# Designing a minibinder against a PUA domain-containing protein

The target was a PUA domain-containing protein from Nanoarchaeota.

Target sequence: MKSLDKKSRKNLIEILKNNYKIECEKLKNENIFLDEENNIYIYNNIPIAFIKDNKIYPTIFLINECETNMNYIKVNIGAKEKILNGADVFRPGIIEFSDFKKDEIILIISEDDKLLAIGRALYDSNDAIKMEKGKIIENIHYYGDKITKYYLNKIKN

Starting binder sequence: QEEEEESEFTEAQLGEIMIGFEDVKDEEELEAYLEDLRRRYGAENVDAYIPEEFLRSFRRRLRRR

Modelled complex:
Amino acid sequence: MKSLDKKSRKNLIEILKNNYKIECEKLKNENIFLDEENNIYIYNNIPIAFIKDNKIYPTIFLINECETNMNYIKVNIGAKEKILNGADVFRPGIIEFSDFKKDEIILIISEDDKLLAIGRALYDSNDAIKMEKGKIIENIHYYGDKITKYYLNKIKN
Amino acid sequence: QEEEEESEFTEAQLGEIMIGFEDVKDEEELEAYLEDLRRRYGAENVDAYIPEEFLRSFRRRLRRR
């Protein structure tokens, strides 16, 4: 695990702000580490971001700690367990859309306003709302996934 | 190794447990939540899977809020 220098830390913070609308002043207070084997950025023992397909994504743990303005869908309560098992989100499960574009990373929020996951929009929201069926959001990262298990296991080791 | 084999909890159960931690606002709520988890899943399972170091770090987070 390798501590980021000042320039790399600044770059990560800018990516989170510019690409994901995540503003987090806390990240300036302590060192940020990169686990290069697992491609995970760590702040105060919390995974805050990860690298997948040469792209940096925020974690759900970071999203809960920082001021965000990310777009979202809201899903019915019946979809919750499936999403927490890694399922993609299909049109019938979606009860509310914010305004987003295809390929945007968005929040997947339960009917009772709990963050479940983040995913990639497969359609513009304006197109998705007109659909009656089909896959709308690709599930990227959810509570209980490998990053969650990394979080618990890394602290144990 | 399969995730089920390493864990006494399913992915969905782990997800629910971790979401529940996000609702905890102070140390009194944390202790109540941990006692509820121990009651629901068994103390040995909870104590084995949720490390003391995670809880120590989490308490630090609560104090900073």

All structures and changes in binding described here were predicted by a computer model rather than measured.

## The binder's first helix and C-terminal end

The first mutant changed binder Glu16 to Gln and Arg65 to Lys, with the starting design as the template. Glu16, on helix 1, had formed a salt bridge with target Lys80 and rested against Leu84, while the terminal Arg65 had paired with target Glu65. The mutant was predicted to bind far more weakly and could not be placed on the target with confidence. Lysine keeps a charge whereas glutamine does not, making position 16 the likelier cause, though neither replacement was tested alone.

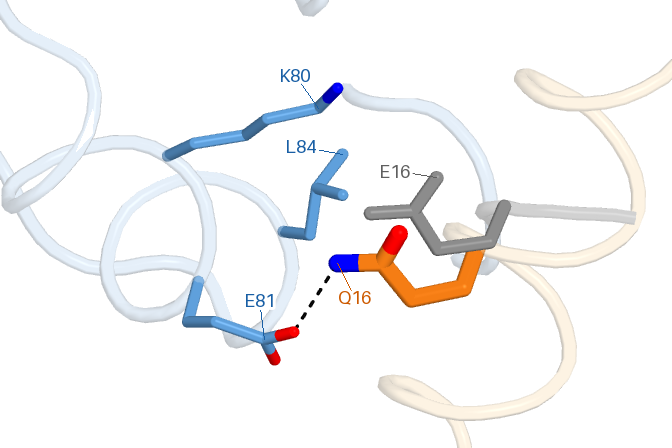
Binder Glu16 to Gln, with the old side chain in gray, the new one in orange, and target Lys80, Glu81 and Leu84 in blue. Only one of the repeated predictions is pictured each time, with dashes for its possible hydrogen bonds; the description keeps to bonds found in a majority of the models.

Next came binder Ile19 to Asn with Arg61 to Tyr. Ile19 had lain against target Leu84, Lys114 and Tyr143. Arg61, on helix 4, had touched target Ile46, paired with Glu65 and hydrogen-bonded to Tyr151. This mutant scored far below the template, with no reliable binding position. It gave up both a hydrophobic contact and a salt bridge, and either loss might have been enough.

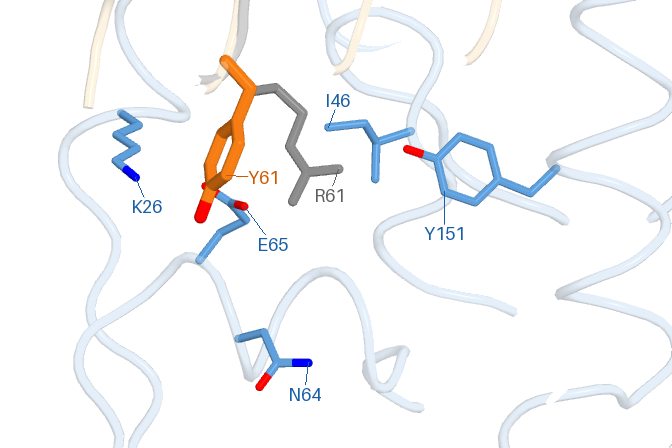
Binder Arg61 to Tyr, overlaid on the template's pose, near target Ile46, Glu65 and Tyr151.

Binder Met18 to Lys altered a helix 1 residue nestled among target Tyr143, Thr148, Tyr151 and Leu152. Predicted binding was much weaker, and no convincing complex emerged. Lysine has a similar reach to methionine, but burying its charge in this largely nonpolar pocket was probably too costly.

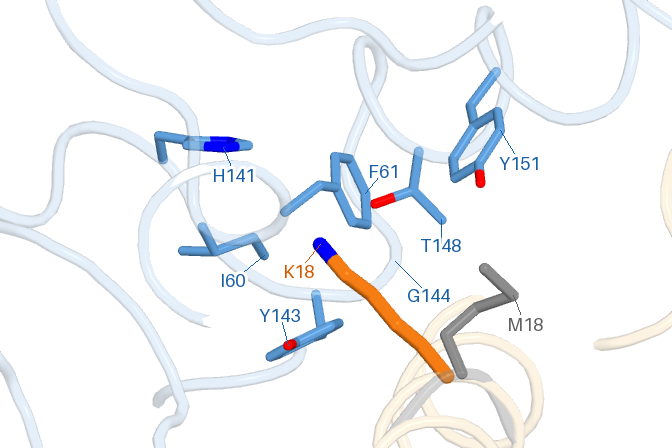
Binder Met18 to Lys, overlaid on the template's pose, among target Phe61, Tyr143, Thr148 and Tyr151.

Binder Glu16 to Trp was combined with Ala48 to Asp. Glu16 had contacted target Lys80 and Leu84, whereas Ala48, on helix 3, had no lasting contact. The pair scored far below the template and left the docking uncertain. A bulky ring in place of a salt bridge was a plausible cause, although the new aspartate could also have unsettled its helix.

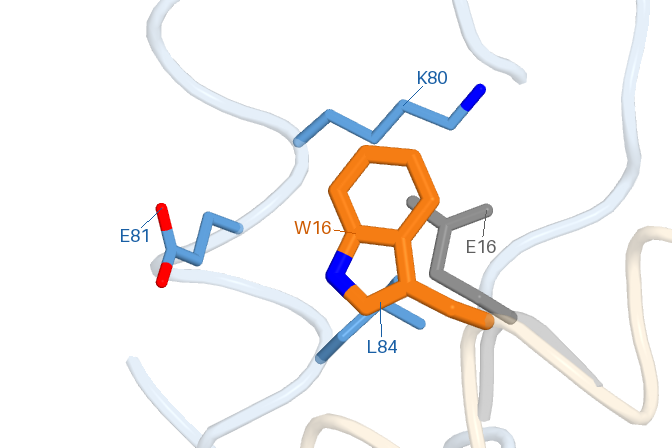
Binder Glu16 to Trp beside target Lys80, Glu81 and Leu84.

Binder Gly15 to Ala added a methyl group where helix 1 had only grazed target Leu84, Tyr143 and Gly144. The mutant was predicted to bind more weakly. The alanine pressed against target Leu84 and Tyr143, but packing was lost between binder Glu11 and target Tyr142, and between binder Glu16 and target Leu84. Although alanine usually suits a helix better, glycine seemed to let this one sit closer to the target.

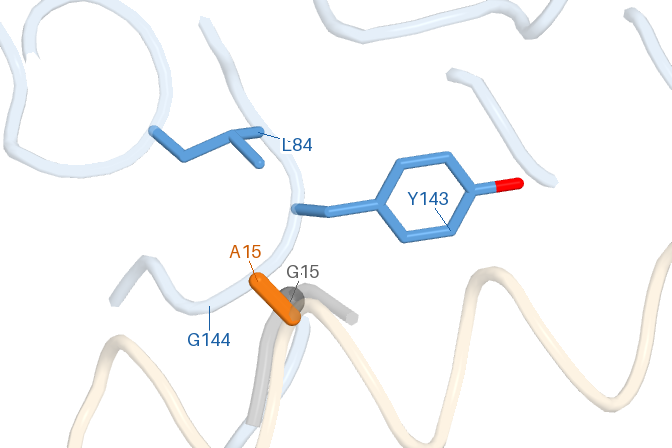
Binder Gly15 to Ala facing target Leu84, Tyr143 and Gly144.

Another mutant carried binder Glu11 to Trp and Arg65 to Asn. Glu11, on helix 1, had leaned on and hydrogen-bonded to target Tyr142 and formed a salt bridge with Lys149, while Arg65 had paired with target Glu65. It scored below the template. The tryptophan lay against target Gly144, Asp145 and Lys149, and the asparagine found no regular partner. Binder Tyr49 also left target Leu152, and binder Arg61 lost its hold on target Ile46 and Tyr151. The new packing apparently did not repay these combined losses.

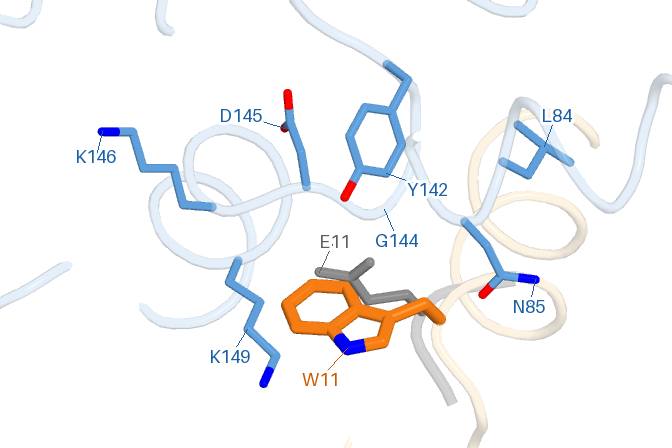
Binder Glu11 to Trp near target Tyr142, Gly144, Asp145 and Lys149.

Binder Glu11 to Leu was then paired with Glu22 to Leu. Glu11 had engaged target Tyr142 and Lys149, and Glu22, farther along helix 1, had touched target Asn64 and Tyr143. Binding was predicted to be far weaker, with no well-defined arrangement of the two chains. Leucine cannot supply a carboxylate's polar interactions, which may have mattered at either site. The starting design remained the template.

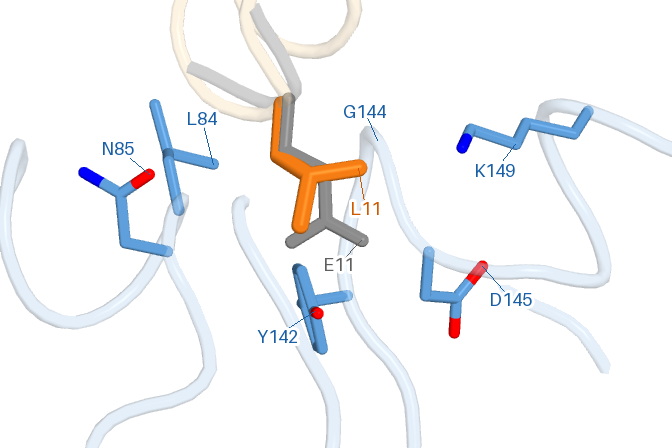
Binder Glu11 to Leu with target Tyr142, Gly144 and Lys149.

## Helix 4 and the binder's loops

Binder Phe54 to Trp enlarged a helix 4 ring that had rested on target Tyr151 and Leu152. This mutant was predicted to bind more tightly and became the template. The tryptophan kept both contacts and also reached target Ile155, suggesting that the larger ring covered more of that target helix's hydrophobic face.

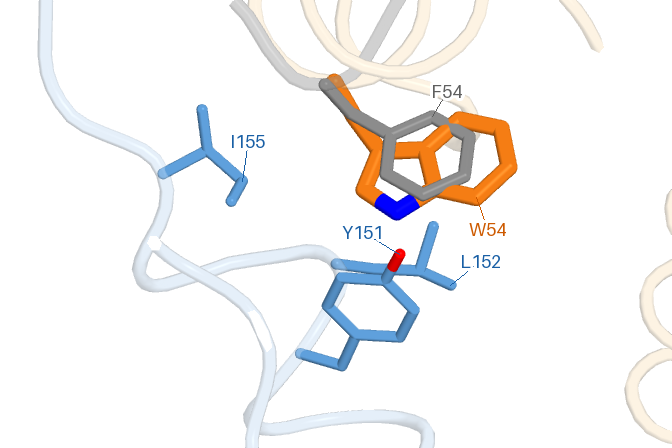
Binder Phe54 to Trp against target Tyr151, Leu152 and Ile155.

Binder Glu3 to Gln removed a charge from an N-terminal loop position with no persistent target contact. The result was about level with the template, and the replacement was not kept. The glutamine likewise stayed free of the target, which probably explained the tolerance. Binder Leu14 lost a contact with target Thr148 at no evident cost.

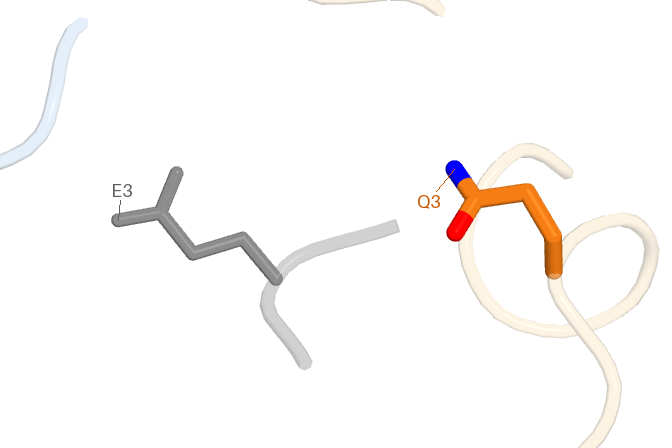
Binder Glu3 to Gln, with the template overlaid on the new pose and no target residue near enough to draw.

In the loop before helix 4, binder Pro51 to Val replaced a residue that had touched target Leu152. The mutant scored below the template. The valine contacted target Lys156 instead, and binder Leu14 came away from target Gly144, Thr148 and Leu152. Proline restricts the backbone, so it may have helped hold the neighboring binding surface in register.

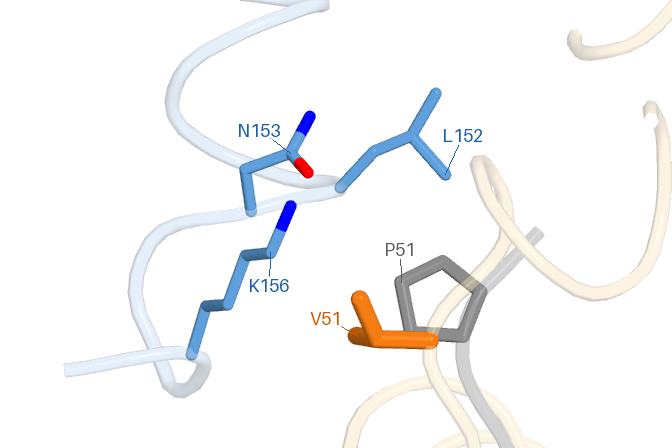
Binder Pro51 to Val near target Leu152, Asn153 and Lys156.

Binder Ser57 to Trp put a large side chain at a helix 4 position that had made no consistent contact. Tighter binding was predicted, and the template now carried both Trp54 and Trp57. The new ring lay against target Asn45, Ile46, Tyr151 and Ile155, while binder Arg61 gave up its contact with target Ile46. Tryptophan appeared to span a largely hydrophobic patch that serine had been too short to reach.

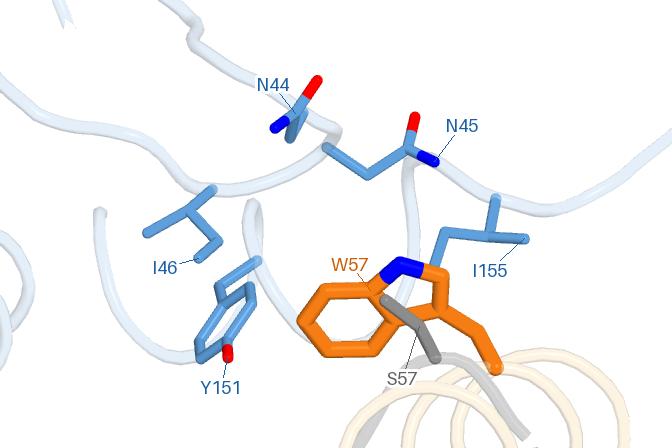
Binder Ser57 to Trp among target Asn45, Ile46, Tyr151 and Ile155.

## Helix 1 and the margins of the interface

Binder Glu22 to Tyr replaced a side chain that, in this template, both touched and hydrogen-bonded to target Asn64 and Tyr143. The mutant fell far below the template. The tyrosine contacted target Phe61, Asn64 and Tyr151 and formed a hydrogen bond to Tyr151, while binder Arg61 lost its own bond to that residue. The ring probably disrupted a polar network worth more than the added packing.

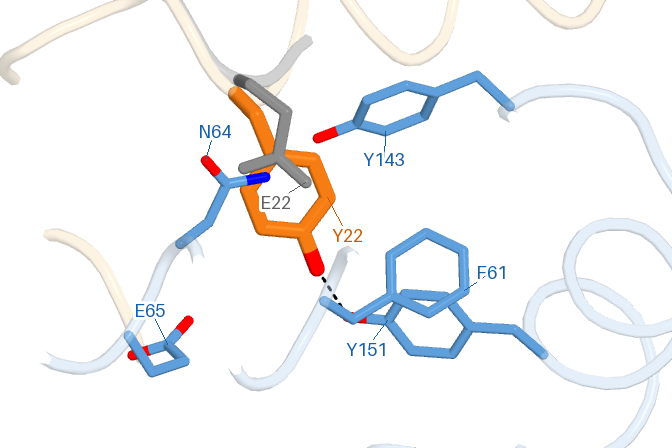
Binder Glu22 to Tyr beside target Phe61, Asn64, Tyr143 and Tyr151.

Binder Gly20 to Val, on helix 1, came with Asp47 to Glu, on helix 3. Neither original residue had a stable target contact. The mutant scored above the template and replaced it, carrying both changes forward. Neither new side chain engaged the target, but contacts shifted elsewhere. Binder Glu11 gained packing with target Gly144 and regained its salt bridge with Lys149, and binder Met18 reached target Phe61. Meanwhile, binder Leu14 left target Gly144 and Thr148, and binder Glu22 stopped packing against target Asn64. A subtle change in the binder's shape or stability was possible, but the contacts did not clearly explain the gain or show which replacement caused it.

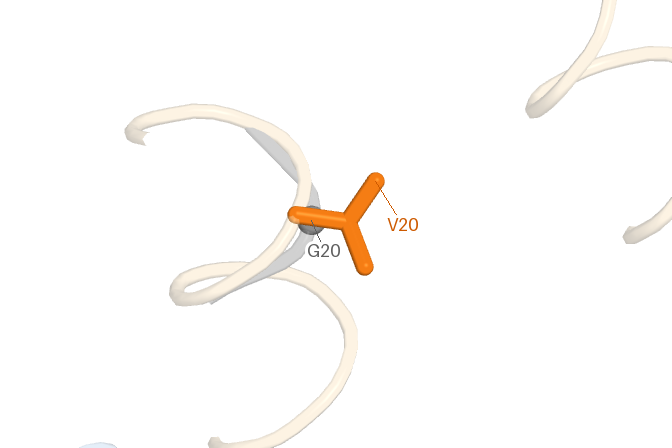
Binder Gly20 to Val, with no target residue close enough to show.

Binder Ala48 to Lys introduced a positive charge at a helix 3 position that had not engaged the target. Predicted binding was essentially unchanged, and the template stayed as it was. The lysine found no target partner either, consistent with a site outside the interface.

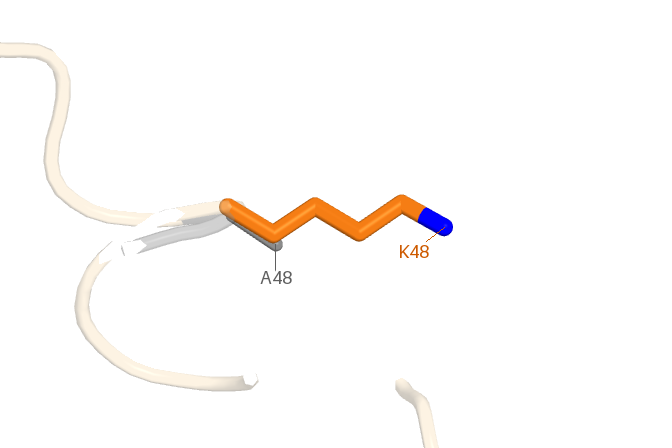
Binder Ala48 to Lys, with no target residue within drawing range.

Binder Glu11 to Tyr and Glu16 to Asp were made together. Glu11 had contacted target Tyr142, Gly144 and Lys149, and Glu16 had paired with target Lys80. This mutant was predicted to bind far more weakly, and its placement was unreliable. Tyrosine removed one charge, and aspartate may have held the other too far from its partner, but the two effects could not be separated.

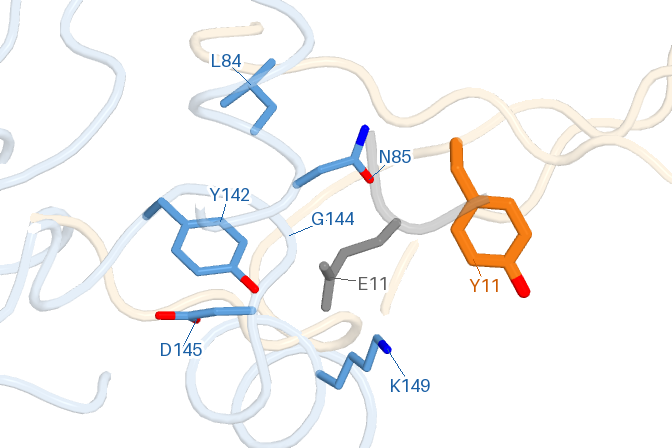
Binder Glu11 to Tyr, overlaid on the template's pose, near target Tyr142, Gly144 and Lys149.

Binder Leu14 to Phe enlarged a helix 1 side chain that had lain against target Lys149 and Leu152. It scored below the template. The ring kept those contacts and added target Gly144 and Thr148. Binder Glu11 now touched target Asn85, and binder Ala12 gained a contact with target Glu81 and a backbone hydrogen bond to Asn85. However, binder Glu11 lost target Gly144 and the Lys149 salt bridge, and binder Met18 lost target Phe61. The extra bulk seemed to shift helix 1 into a less favorable position.

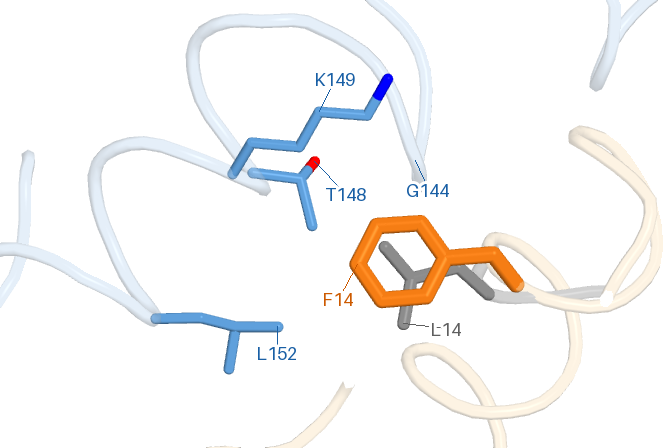
Binder Leu14 to Phe against target Gly144, Thr148, Lys149 and Leu152.

Binder Glu53 to Ala trimmed a helix 4 residue that had rested against target Lys156. The mutant scored about the same as the template and was not adopted. Alanine still touched that lysine, suggesting that the glutamate's charge had contributed little.

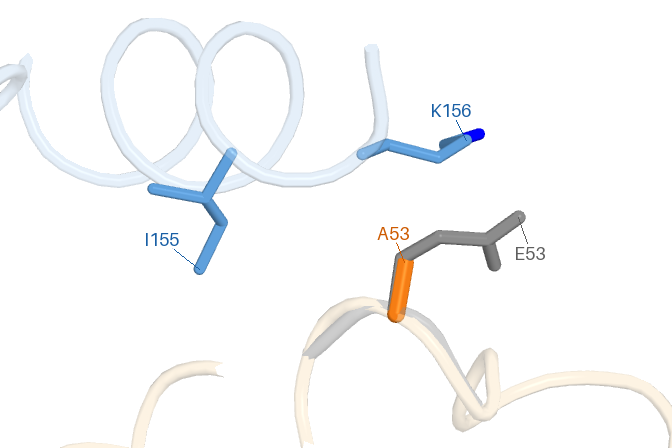
Binder Glu53 to Ala beside target Ile155 and Lys156.

## The interface as a whole

The best design combined Gly20 to Val, Asp47 to Glu, Phe54 to Trp and Ser57 to Trp. It was predicted to bind far more tightly than the starting design, through a confidently modelled interface.

Final binder sequence: QEEEEESEFTEAQLGEIMIVFEDVKDEEELEAYLEDLRRRYGAENVEAYIPEEWLRWFRRRLRRR

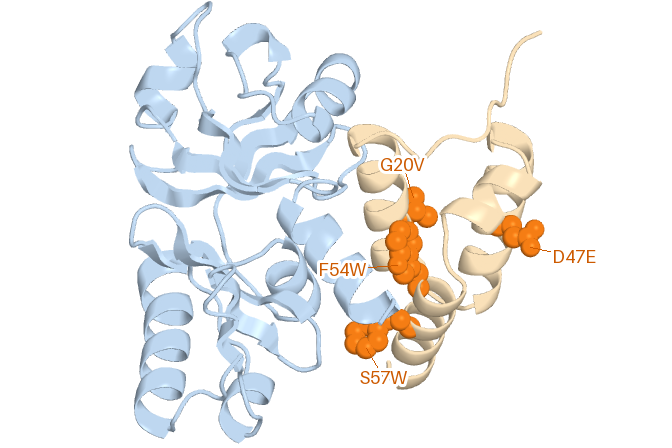
The whole final complex, with the target in pale blue, the binder in pale orange and the side chains that differ from the start as orange spheres.

On binder helix 1, the predictions favored a close fit built around Met18, a flexible hydrophobic side chain set among target Phe61, Tyr143, Thr148, Tyr151 and Leu152. Binder Leu14 and Ile19 supplied aliphatic packing on either side, and glycine was preferred to alanine at position 15. Acidic binder residues bordered this core, with Glu11 meeting target Tyr142 and Lys149, Glu16 meeting target Lys80, Glu22 meeting target Asn64 and Tyr143, and Asp23 meeting target Lys114. The evidence was most direct for Glu22, since Glu11, Glu16 and Ile19 were replaced only alongside other residues and Asp23 was never varied.

On binder helix 4, the predictions favored large aromatic rings, with tryptophans at 54 and 57 together covering target Ile46, Tyr151, Leu152 and Ile155. Nearby, binder Arg61 complemented target Glu65, and proline was preferred to valine at binder position 51. By these predictions, a binder should put its extra bulk on helix 4 and avoid a positive charge at 18, larger side chains at 14 and 15, and the loss of the glutamates at 11, 16 and 22.